# Tuning a nanobody against an acyl carrier protein

An aspartate stood out on the target, an acyl carrier protein from Burkholderiaceae. Its charged side chain lay beside a hydrophobic patch, and the starting nanobody reached it with both loops and framework. All structures and binding changes described here were computed, and none was checked by measurement.

Target sequence: MKNELRTIIKDVAHLEASIDHIADSDDLYEAGLSSLNTIQLMLAIEKRFNIEIPDEMLNRQLFQSIDSLAGAVTHLQRAAQSA

Starting nanobody: QVQLVESGGGLVQPGGSLRLSCAASRSSSSFFLMGWYRQAPGKERESVASHRGGILTKYADSVKGRFTISRDNAKNTVYLQMNSLKPEDTAVYYCTTIDKETFDRSWGQGTQVTVSS

Here is the predicted structure of the unmutated complex.
């Protein structure tokens, strides 16, 4: 999962630093994630993992790190299996 | 701080239609999301429909095919066209926005929709 997220971030977010130099807990906004890229990042994650991120989960912390994104994807995948 | 002004609520019979409007005090391009939530008596507030970044619309499963979200960028206004209304659609409907830069969420005062015979 986190390797797939790194690939998506690399392709969408246009960060200055290589994604391989960004730790899982590093702040993606401090690494250069812009508001223009957050919409495209959300769309790519929903498509890749076949999930729908609900409006209630849309906050600044969702996009703050690879860990935050991975946690959200894991949560939504488990919720879909239990339904 | 964003000001959101809802209108268009009211009392309607089952099967009827209403159109909700929400005018924002800032350009619609400044929002990650413009959308609608609702809260029925004794229930949690829930998302109904949203427009994300001007490119994606999302609907709650309970309203798909009956409700349509749209916007007029020249007026910084988002609309919710509500067709085939059911008693379970009875709620206070809230306009909401998420700021594109800060992700701060703003809420309107709400407009009552009542579907009853």
């Amino acid at each position: 999962m986190k390797n797939e997220l790194r690939t998506i971030i690399k392709d969408v977010a246009h960060l200055e630093a290589s994604i391989d130099h960004i730790a899982d807990s590093d702040d993606l906004y401090e690494a250069g994630l812009s508001s223009l890229n957050t919409i495209q990042l959300m769309l790519a994650i929903e498509k890749r993992f076949n999930i729908e991120i609900p409006d209630e989960m849309l906050n600044r912390q969702l996009f703050q790190s690879i860990d935050s994104l991975a946690g959200a994807v894991t949560h939504l995948q488990r919720a879909a299996q239990s339904a | 701080q964003v000001q959101l002004v809802e209108s268009g609520g009211g009392l309607v019979q089952p099967g009827g239609s209403l159109r909700l409007s929400c005018a924002a005090s800032r350009s619609s391009s400044s929002f990650f999301l413009m959308g609608w939530y609702r809260q029925a008596p004794g229930k949690e507030r829930e998302s109904v429909a949203s427009h994300r970044g001007g490119i994606l619309t999302k609907y709650a499963d309970s309203v798909k095919g009956r409700f349509t979200i749209s916007r007029d960028n020249a007026k910084n206004t988002v609309y919710l066209q509500m067709n085939s209304l059911k008693p379970e659609d009875t709620a206070v409907y809230y306009c909401t926005t998420i700021d594109k830069e800060t992700f701060d969420r703003s809420w309107g005062q709400g407009t009552q929709v009542t579907v009853s015979s």

Numbering is sequential along each chain, with no antibody scheme. The aspartate was the target's Asp55, and the patch included its Ile39, Met42, Leu43, Leu58 and Phe63. Each step made two mutations in the parent, the best nanobody so far, and was compared with it.

## Step 1: Positions 52 and 100

Valine went in place of Arg52 in CDR2, and leucine in place of Lys100 in CDR3. The arginine had touched the target's Met42, Leu58 and Ile53 backbone and formed salt bridges with Glu46 and Asp55; the lysine had rested on target Ser35.

Predicted binding was improved, and this variant became the parent. Val52 kept only target Met42, while Leu100 added target Ile39. Nonpolar side chains may have suited the patch well enough to offset the lost salt bridges.

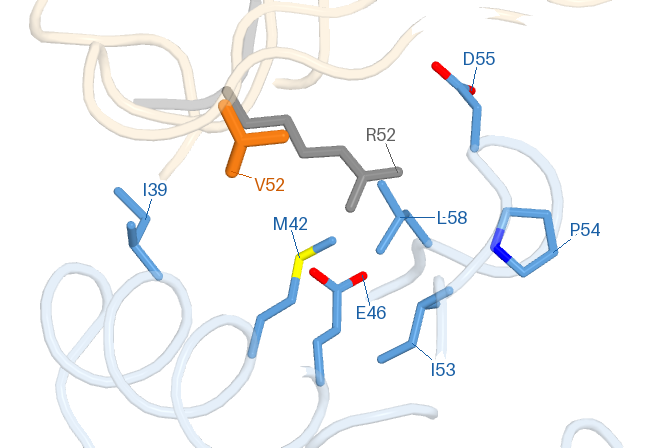
Valine in place of Arg52 near target Met42, Glu46 and Asp55, with the old side chain gray, the new one orange and target residues blue. Throughout, dashed lines are the polar contacts of just the one model drawn; a bond that most other predictions lack is treated as absent in the text.

## Step 2: Positions 56 and 103

Proline was put in place of Leu56, which lay against target Leu43 from CDR2, and leucine in place of Phe103, which covered target Asn59, Arg60 and Phe63 from CDR3.

The variant underperformed in silico. Leu103 retained those partners, but Pro56 made no lasting contact. Lost hydrophobic packing at either position could have been responsible.

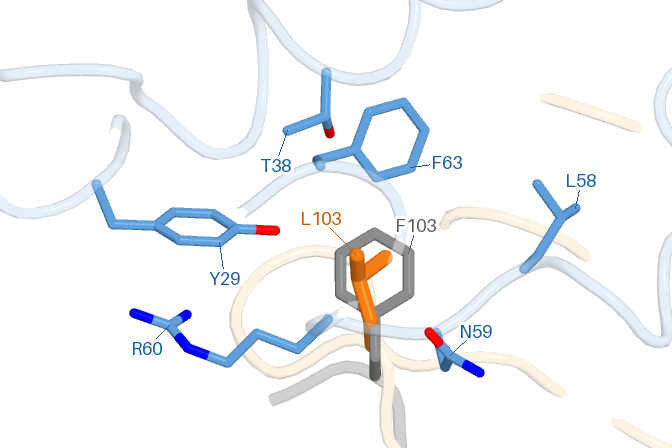
Leucine in place of Phe103, with target Asn59, Arg60 and Phe63.

## Step 3: Positions 58 and 105

This step placed arginine in place of Lys58 (CDR2) and tryptophan in place of Arg105 (CDR3). The lysine had paired with target Glu46 and the Ile53 backbone; the arginine had bonded to the side chain and backbone of target Asp55.

The pair was computed to be favorable and was carried forward. Arg58 kept the lysine's partners and added salt bridges to target Glu52 and Asp55, while Trp105 lay against Asp55. Arginine's broad charged group plausibly fitted this acidic cluster better, though tryptophan may also have contributed.

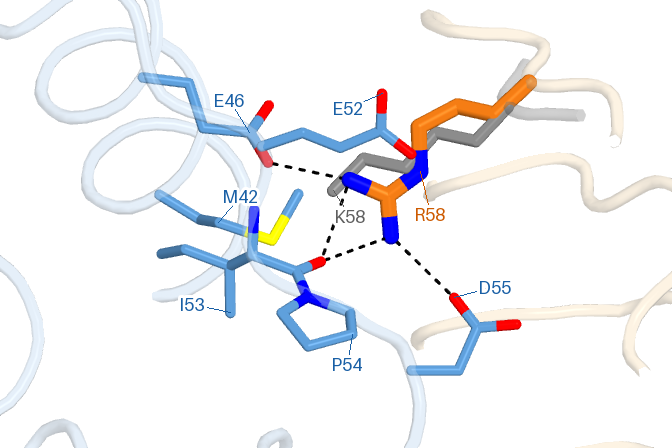
Arginine in place of Lys58, with target Glu46, Glu52 and Asp55.

## Step 4: Positions 58 and 100

Glutamine in place of Arg58 accompanied tyrosine in place of Leu100. The arginine had engaged the target's acidic cluster, and the leucine its Ser35 and Ile39.

These mutations were predicted to be severely damaging, and no reliable complex emerged. Glutamine lacked the charge for salt bridges, and tyrosine may have been too bulky.

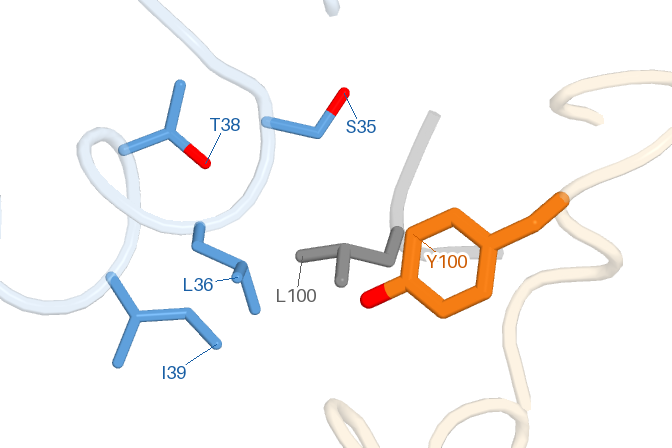
Tyrosine in place of Leu100, overlaid on the parent's pose near target Ser35 and Ile39.

## Step 5: Positions 28 and 103

Leucine was introduced in place of Ser28, a CDR1 residue with no regular partner, and in place of Phe103, which by now also touched target Leu58.

Predicted binding was sharply reduced. Leu28 found no partner either, and Leu103 lost target Leu58. The smaller side chain may have filled that surface poorly, but the contacts hardly explained so large a drop.

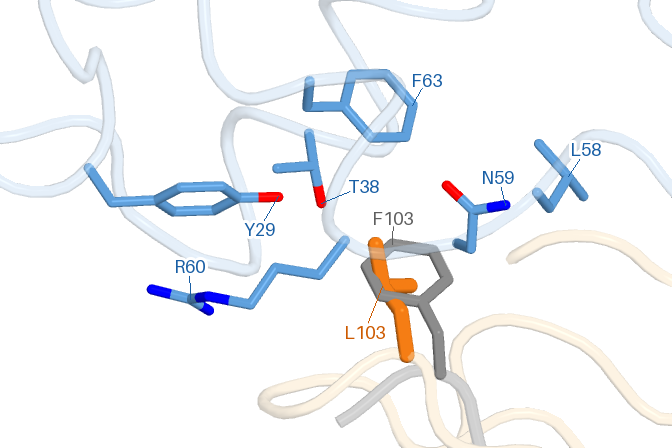
Leucine in place of Phe103, with target Leu58, Arg60 and Phe63.

## Step 6: Positions 32 and 103

Tyrosine stood in place of both Phe32 and Phe103. From CDR1, Phe32 had spanned the target's Thr38, Ile39, Met42, Leu58 and Phe63, sharing the last two with Phe103.

The result was computed to be highly unfavorable, with no dependable binding position. Each ring gained only a hydroxyl, but burying one without a hydrogen-bond partner is costly, which may have mattered here.

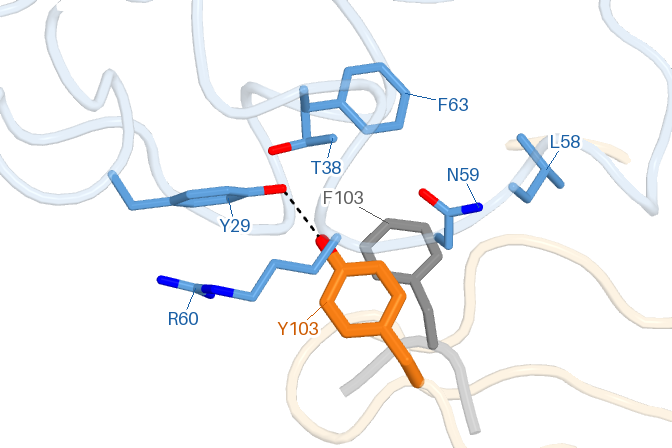
Tyrosine in place of Phe103, with target Leu58, Asn59 and Phe63.

## Step 7: Positions 32 and 58

The mutations were tryptophan in place of Phe32, on the hydrophobic patch, and methionine in place of Arg58, at the acidic cluster.

In silico, the variant underperformed by a wide margin and could not be placed with confidence. The larger ring may not have fitted, and methionine offered length without charge.

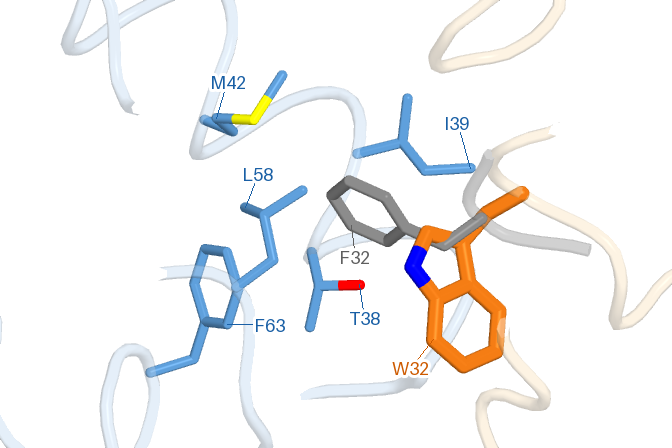
Tryptophan in place of Phe32, overlaid on the parent's pose near target Ile39, Met42 and Phe63.

## Step 8: Positions 55 and 103

Lysine in place of Ile55, a CDR2 residue touching target Leu43, was combined with leucine in place of Phe103, the ring over the target's Leu58 to Phe63 stretch.

Predicted binding was greatly reduced, and the complex was uncertain. A charge would probably sit badly against target Leu43, although Leu103 had already appeared in weaker variants.

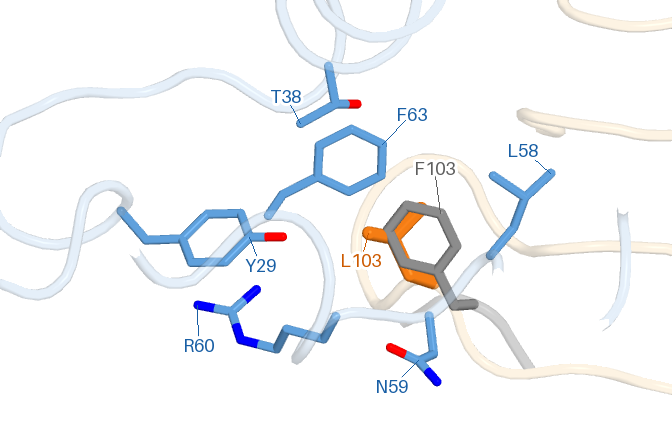
Leucine in place of Phe103, with target Leu58, Asn59 and Arg60.

## Step 9: Positions 32 and 105

Tyrosine went in place of Phe32, on the target's hydrophobic patch, and valine in place of Trp105, which lay against target Asp55.

The combination was predicted to be very damaging. Neither new residue held a contact, the nanobody's Val52 and Ile55 lost theirs, and its Phe31 now met target Ser35 and Leu36. This suggested that the nanobody had shifted as the ring at position 32 left the patch.

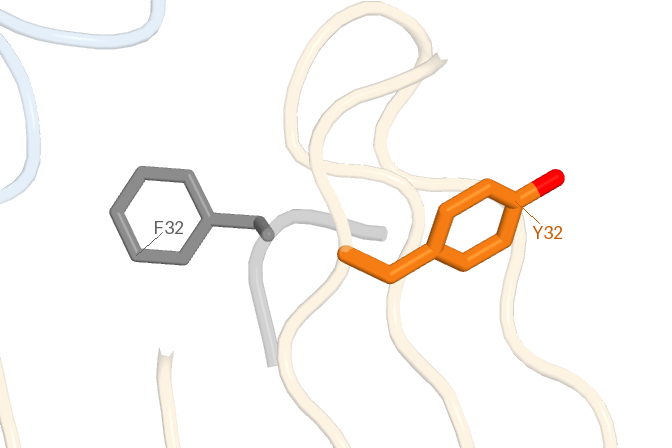
Tyrosine in place of Phe32, with the parent overlaid on the new pose and no target residue near enough to draw.

## Step 10: Positions 52 and 101

Phenylalanine was tried in place of Val52, which touched target Met42, with valine in place of Glu101, whose CDR3 backbone hydrogen-bonded to target Arg60.

This variant underperformed heavily in silico. Phe52 added target Leu58, but Val101 only grazed target Ser35 and Arg60, and the nanobody's Ile55 moved from target Leu43 to Ile39. The added packing apparently did not compensate for the lost bond or the rearrangement.

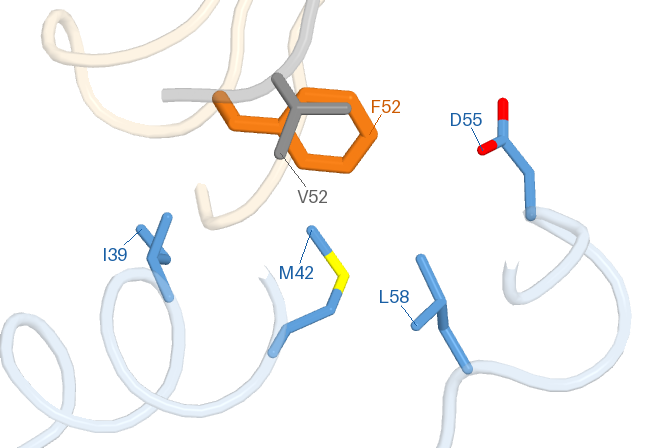
Phenylalanine in place of Val52, with target Met42 and Leu58.

## Step 11: Positions 58 and 100

Leucine in place of Arg58 came with tyrosine in place of Leu100. The old residues had faced the target's acidic cluster and its Ser35 and Ile39, respectively.

The mutations were computed to be strongly unfavorable and gave no credible complex. Leucine could not pair with carboxylates, but as in step 4, Tyr100 was an equally possible cause.

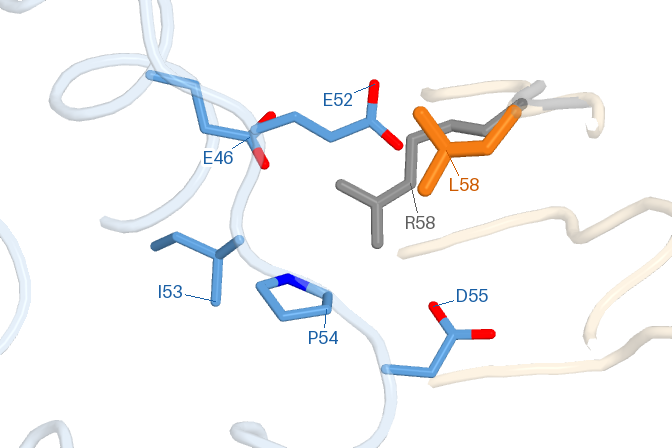
Leucine in place of Arg58, overlaid on the parent's pose near target Glu46, Glu52 and Asp55.

## Step 12: Positions 53 and 103

Arginine went in place of Gly53, which brushed target Ile39 from CDR2, and isoleucine in place of Phe103, which covered target Leu58, Asn59, Arg60 and Phe63.

Predicted binding was much reduced, with no settled arrangement. Arginine may have crowded a tight spot, and branched isoleucine could not reproduce a flat ring.

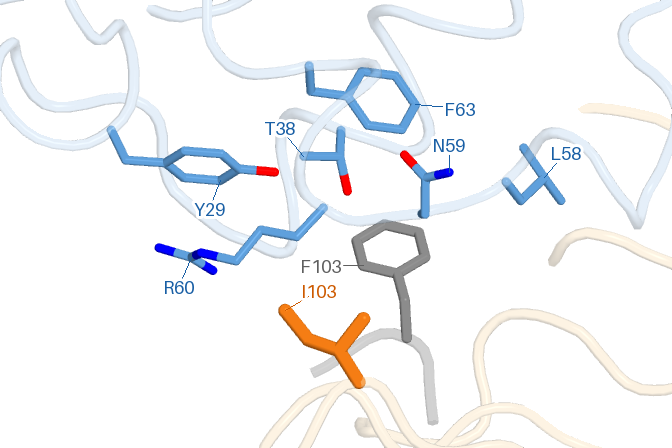
Isoleucine in place of Phe103, overlaid on the parent's pose near target Leu58, Arg60 and Phe63.

## Step 13: Positions 33 and 58

This variant carried tyrosine in place of Leu33, a CDR1 neighbor of target Asp55, and proline in place of Arg58, which formed a salt bridge with that same aspartate.

The pair was predicted to be highly damaging, and its placement was unreliable. Proline removed the charge and may have distorted the backbone; tyrosine's share was unclear.

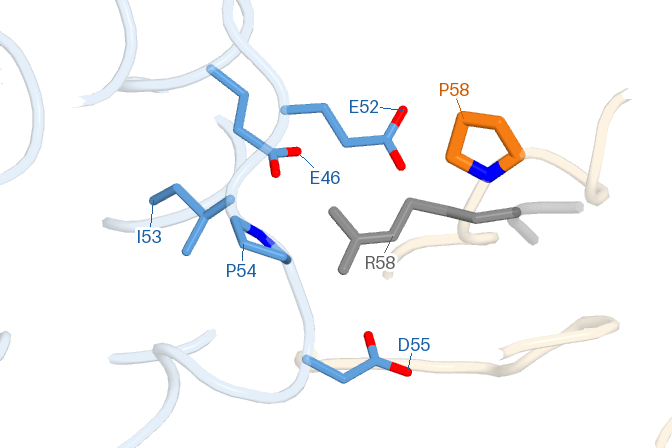
Proline in place of Arg58, overlaid on the parent's pose near target Glu46, Ile53 and Asp55.

## Step 14: Positions 52 and 58

Alanine was put in place of Val52, next to target Met42, and glutamine in place of Arg58, at the acidic cluster.

The design fell far below the parent in silico and yielded no trustworthy complex. Glutamine had now fared badly alongside different mutations, which pointed toward the missing charge without proving it.

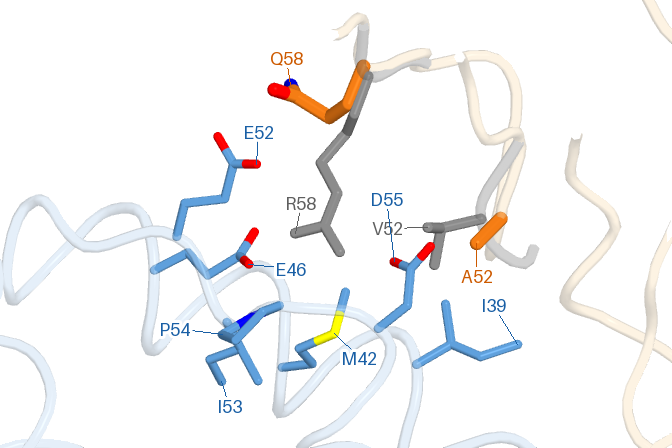
Glutamine in place of Arg58 and alanine in place of Val52, overlaid on the parent's pose near target Met42, Glu46 and Asp55.

## Step 15: Positions 32 and 103

Leucine stood in place of both Phe32 and Phe103, the rings that shared target Leu58 and Phe63.

The change was computed to be very unfavorable, leaving the binding position uncertain. Both side chains remained nonpolar, so ring size and shape probably mattered at one or both positions.

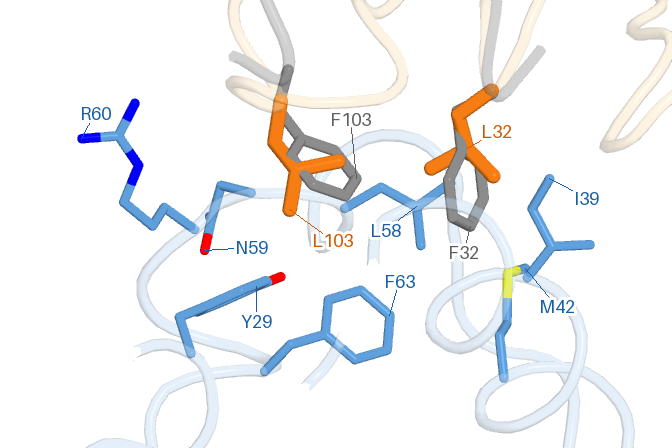
Leucine in place of Phe32 and Phe103, with target Met42, Leu58 and Phe63.

## Step 16: Positions 58 and 105

Tyrosine in place of Arg58, at the acidic cluster, was paired with lysine in place of Trp105, beside target Asp55.

Predicted binding was steeply reduced, and no convincing complex formed. A positive charge at position 105 apparently could not substitute for one at 58, though losing tryptophan may also have hurt.

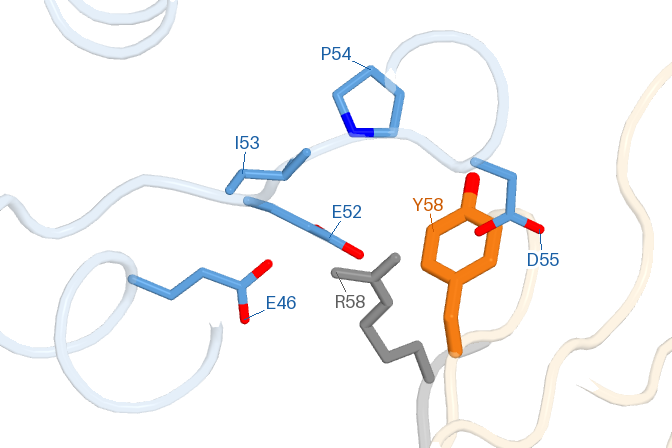
Tyrosine in place of Arg58, with target Glu46, Glu52 and Asp55.

## Step 17: Positions 98 and 105

Valine went in place of Ile98, which touched target Leu58 from CDR3, and tyrosine in place of Trp105, which rested on target Asp55.

The variant underperformed in silico. Val98 no longer reached the target consistently, and Tyr105 traded packing for a hydrogen bond to the target's Asp55 backbone. Both side chains were smaller, so the fit may have loosened.

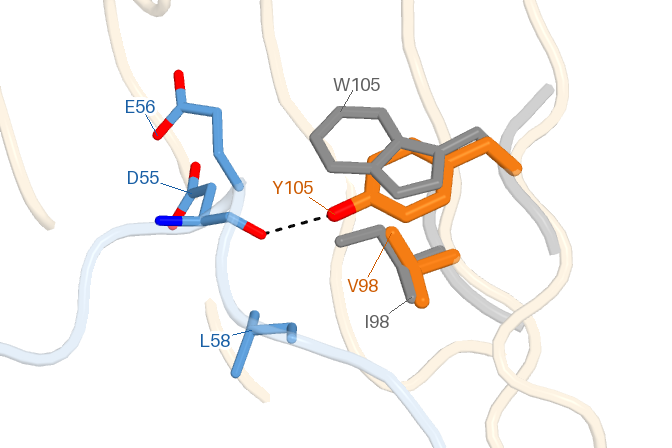
Tyrosine in place of Trp105 and valine in place of Ile98, with target Asp55, Glu56 and Leu58.

## Step 18: Positions 33 and 54

Lysine was placed in place of Leu33, which lay against target Asp55, and methionine in place of Gly54, a CDR2 residue with no regular partner.

The pair was predicted to be advantageous and gave the new parent. Lys33 formed a salt bridge with target Asp55 and also touched Leu58, while Met54 remained without a partner. Lysine's charged tip and nonpolar stem seemed the likelier cause, although an indirect effect of methionine was possible.

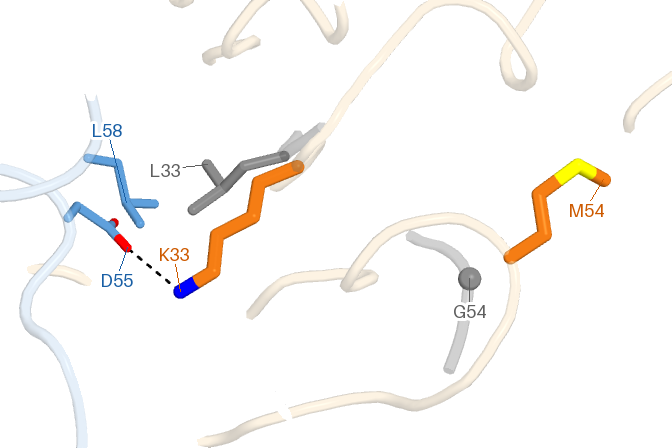
Lysine in place of Leu33 and methionine in place of Gly54, with target Asp55 and Leu58.

## Step 19: Positions 98 and 103

Tryptophan went in place of Ile98, now against target Asp55, and histidine in place of Phe103, over target Leu58, Asn59, Arg60 and Phe63.

Both together were computed to be severely unfavorable, with no reliable complex. Tryptophan may have overfilled its space, and histidine brought polarity to a largely nonpolar contact.

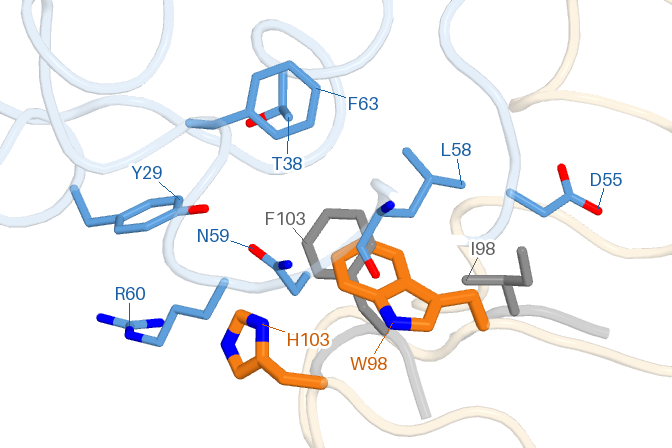
Tryptophan in place of Ile98 and histidine in place of Phe103, with target Asp55, Leu58 and Phe63.

## What the target favored

The best design came from step 18 and carried Lys33, Val52, Met54, Arg58, Leu100 and Trp105. It far outperformed the starting nanobody in silico, and its interface was predicted with confidence.

Final nanobody: QVQLVESGGGLVQPGGSLRLSCAASRSSSSFFKMGWYRQAPGKERESVASHVGMILTRYADSVKGRFTISRDNAKNTVYLQMNSLKPEDTAVYYCTTIDLETFDWSWGQGTQVTVSS

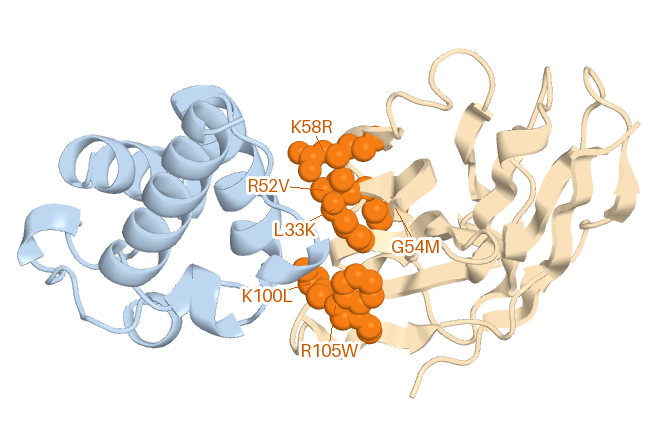
The final complex, with the target pale blue, the nanobody pale orange and the mutated side chains as orange spheres.

The predictions favored nonpolar cover for the target's hydrophobic patch. The nanobody's Phe32 and Phe103 shared target Leu58 and Phe63, its Ile55 and Leu56 met target Leu43, and its Leu100 lay on target Ser35, Leu36 and Ile39.

At the acidic edge, they favored well-placed positive charges: Lys33 for target Asp55 and Arg58 for target Glu46, the salt bridge that arginine retained in the final model. The nanobody's Ile98 and Trp105 packed around target Asp55, and its framework Tyr37 supplied a hydrogen bond there.

Because mutations came in pairs, individual effects remained inferences. Still, the predictions argued against removing the charge at nanobody position 58, replacing either phenylalanine at 32 or 103 even with a close relative, shrinking Trp105, or putting bulky rings at 52, 98 or 100.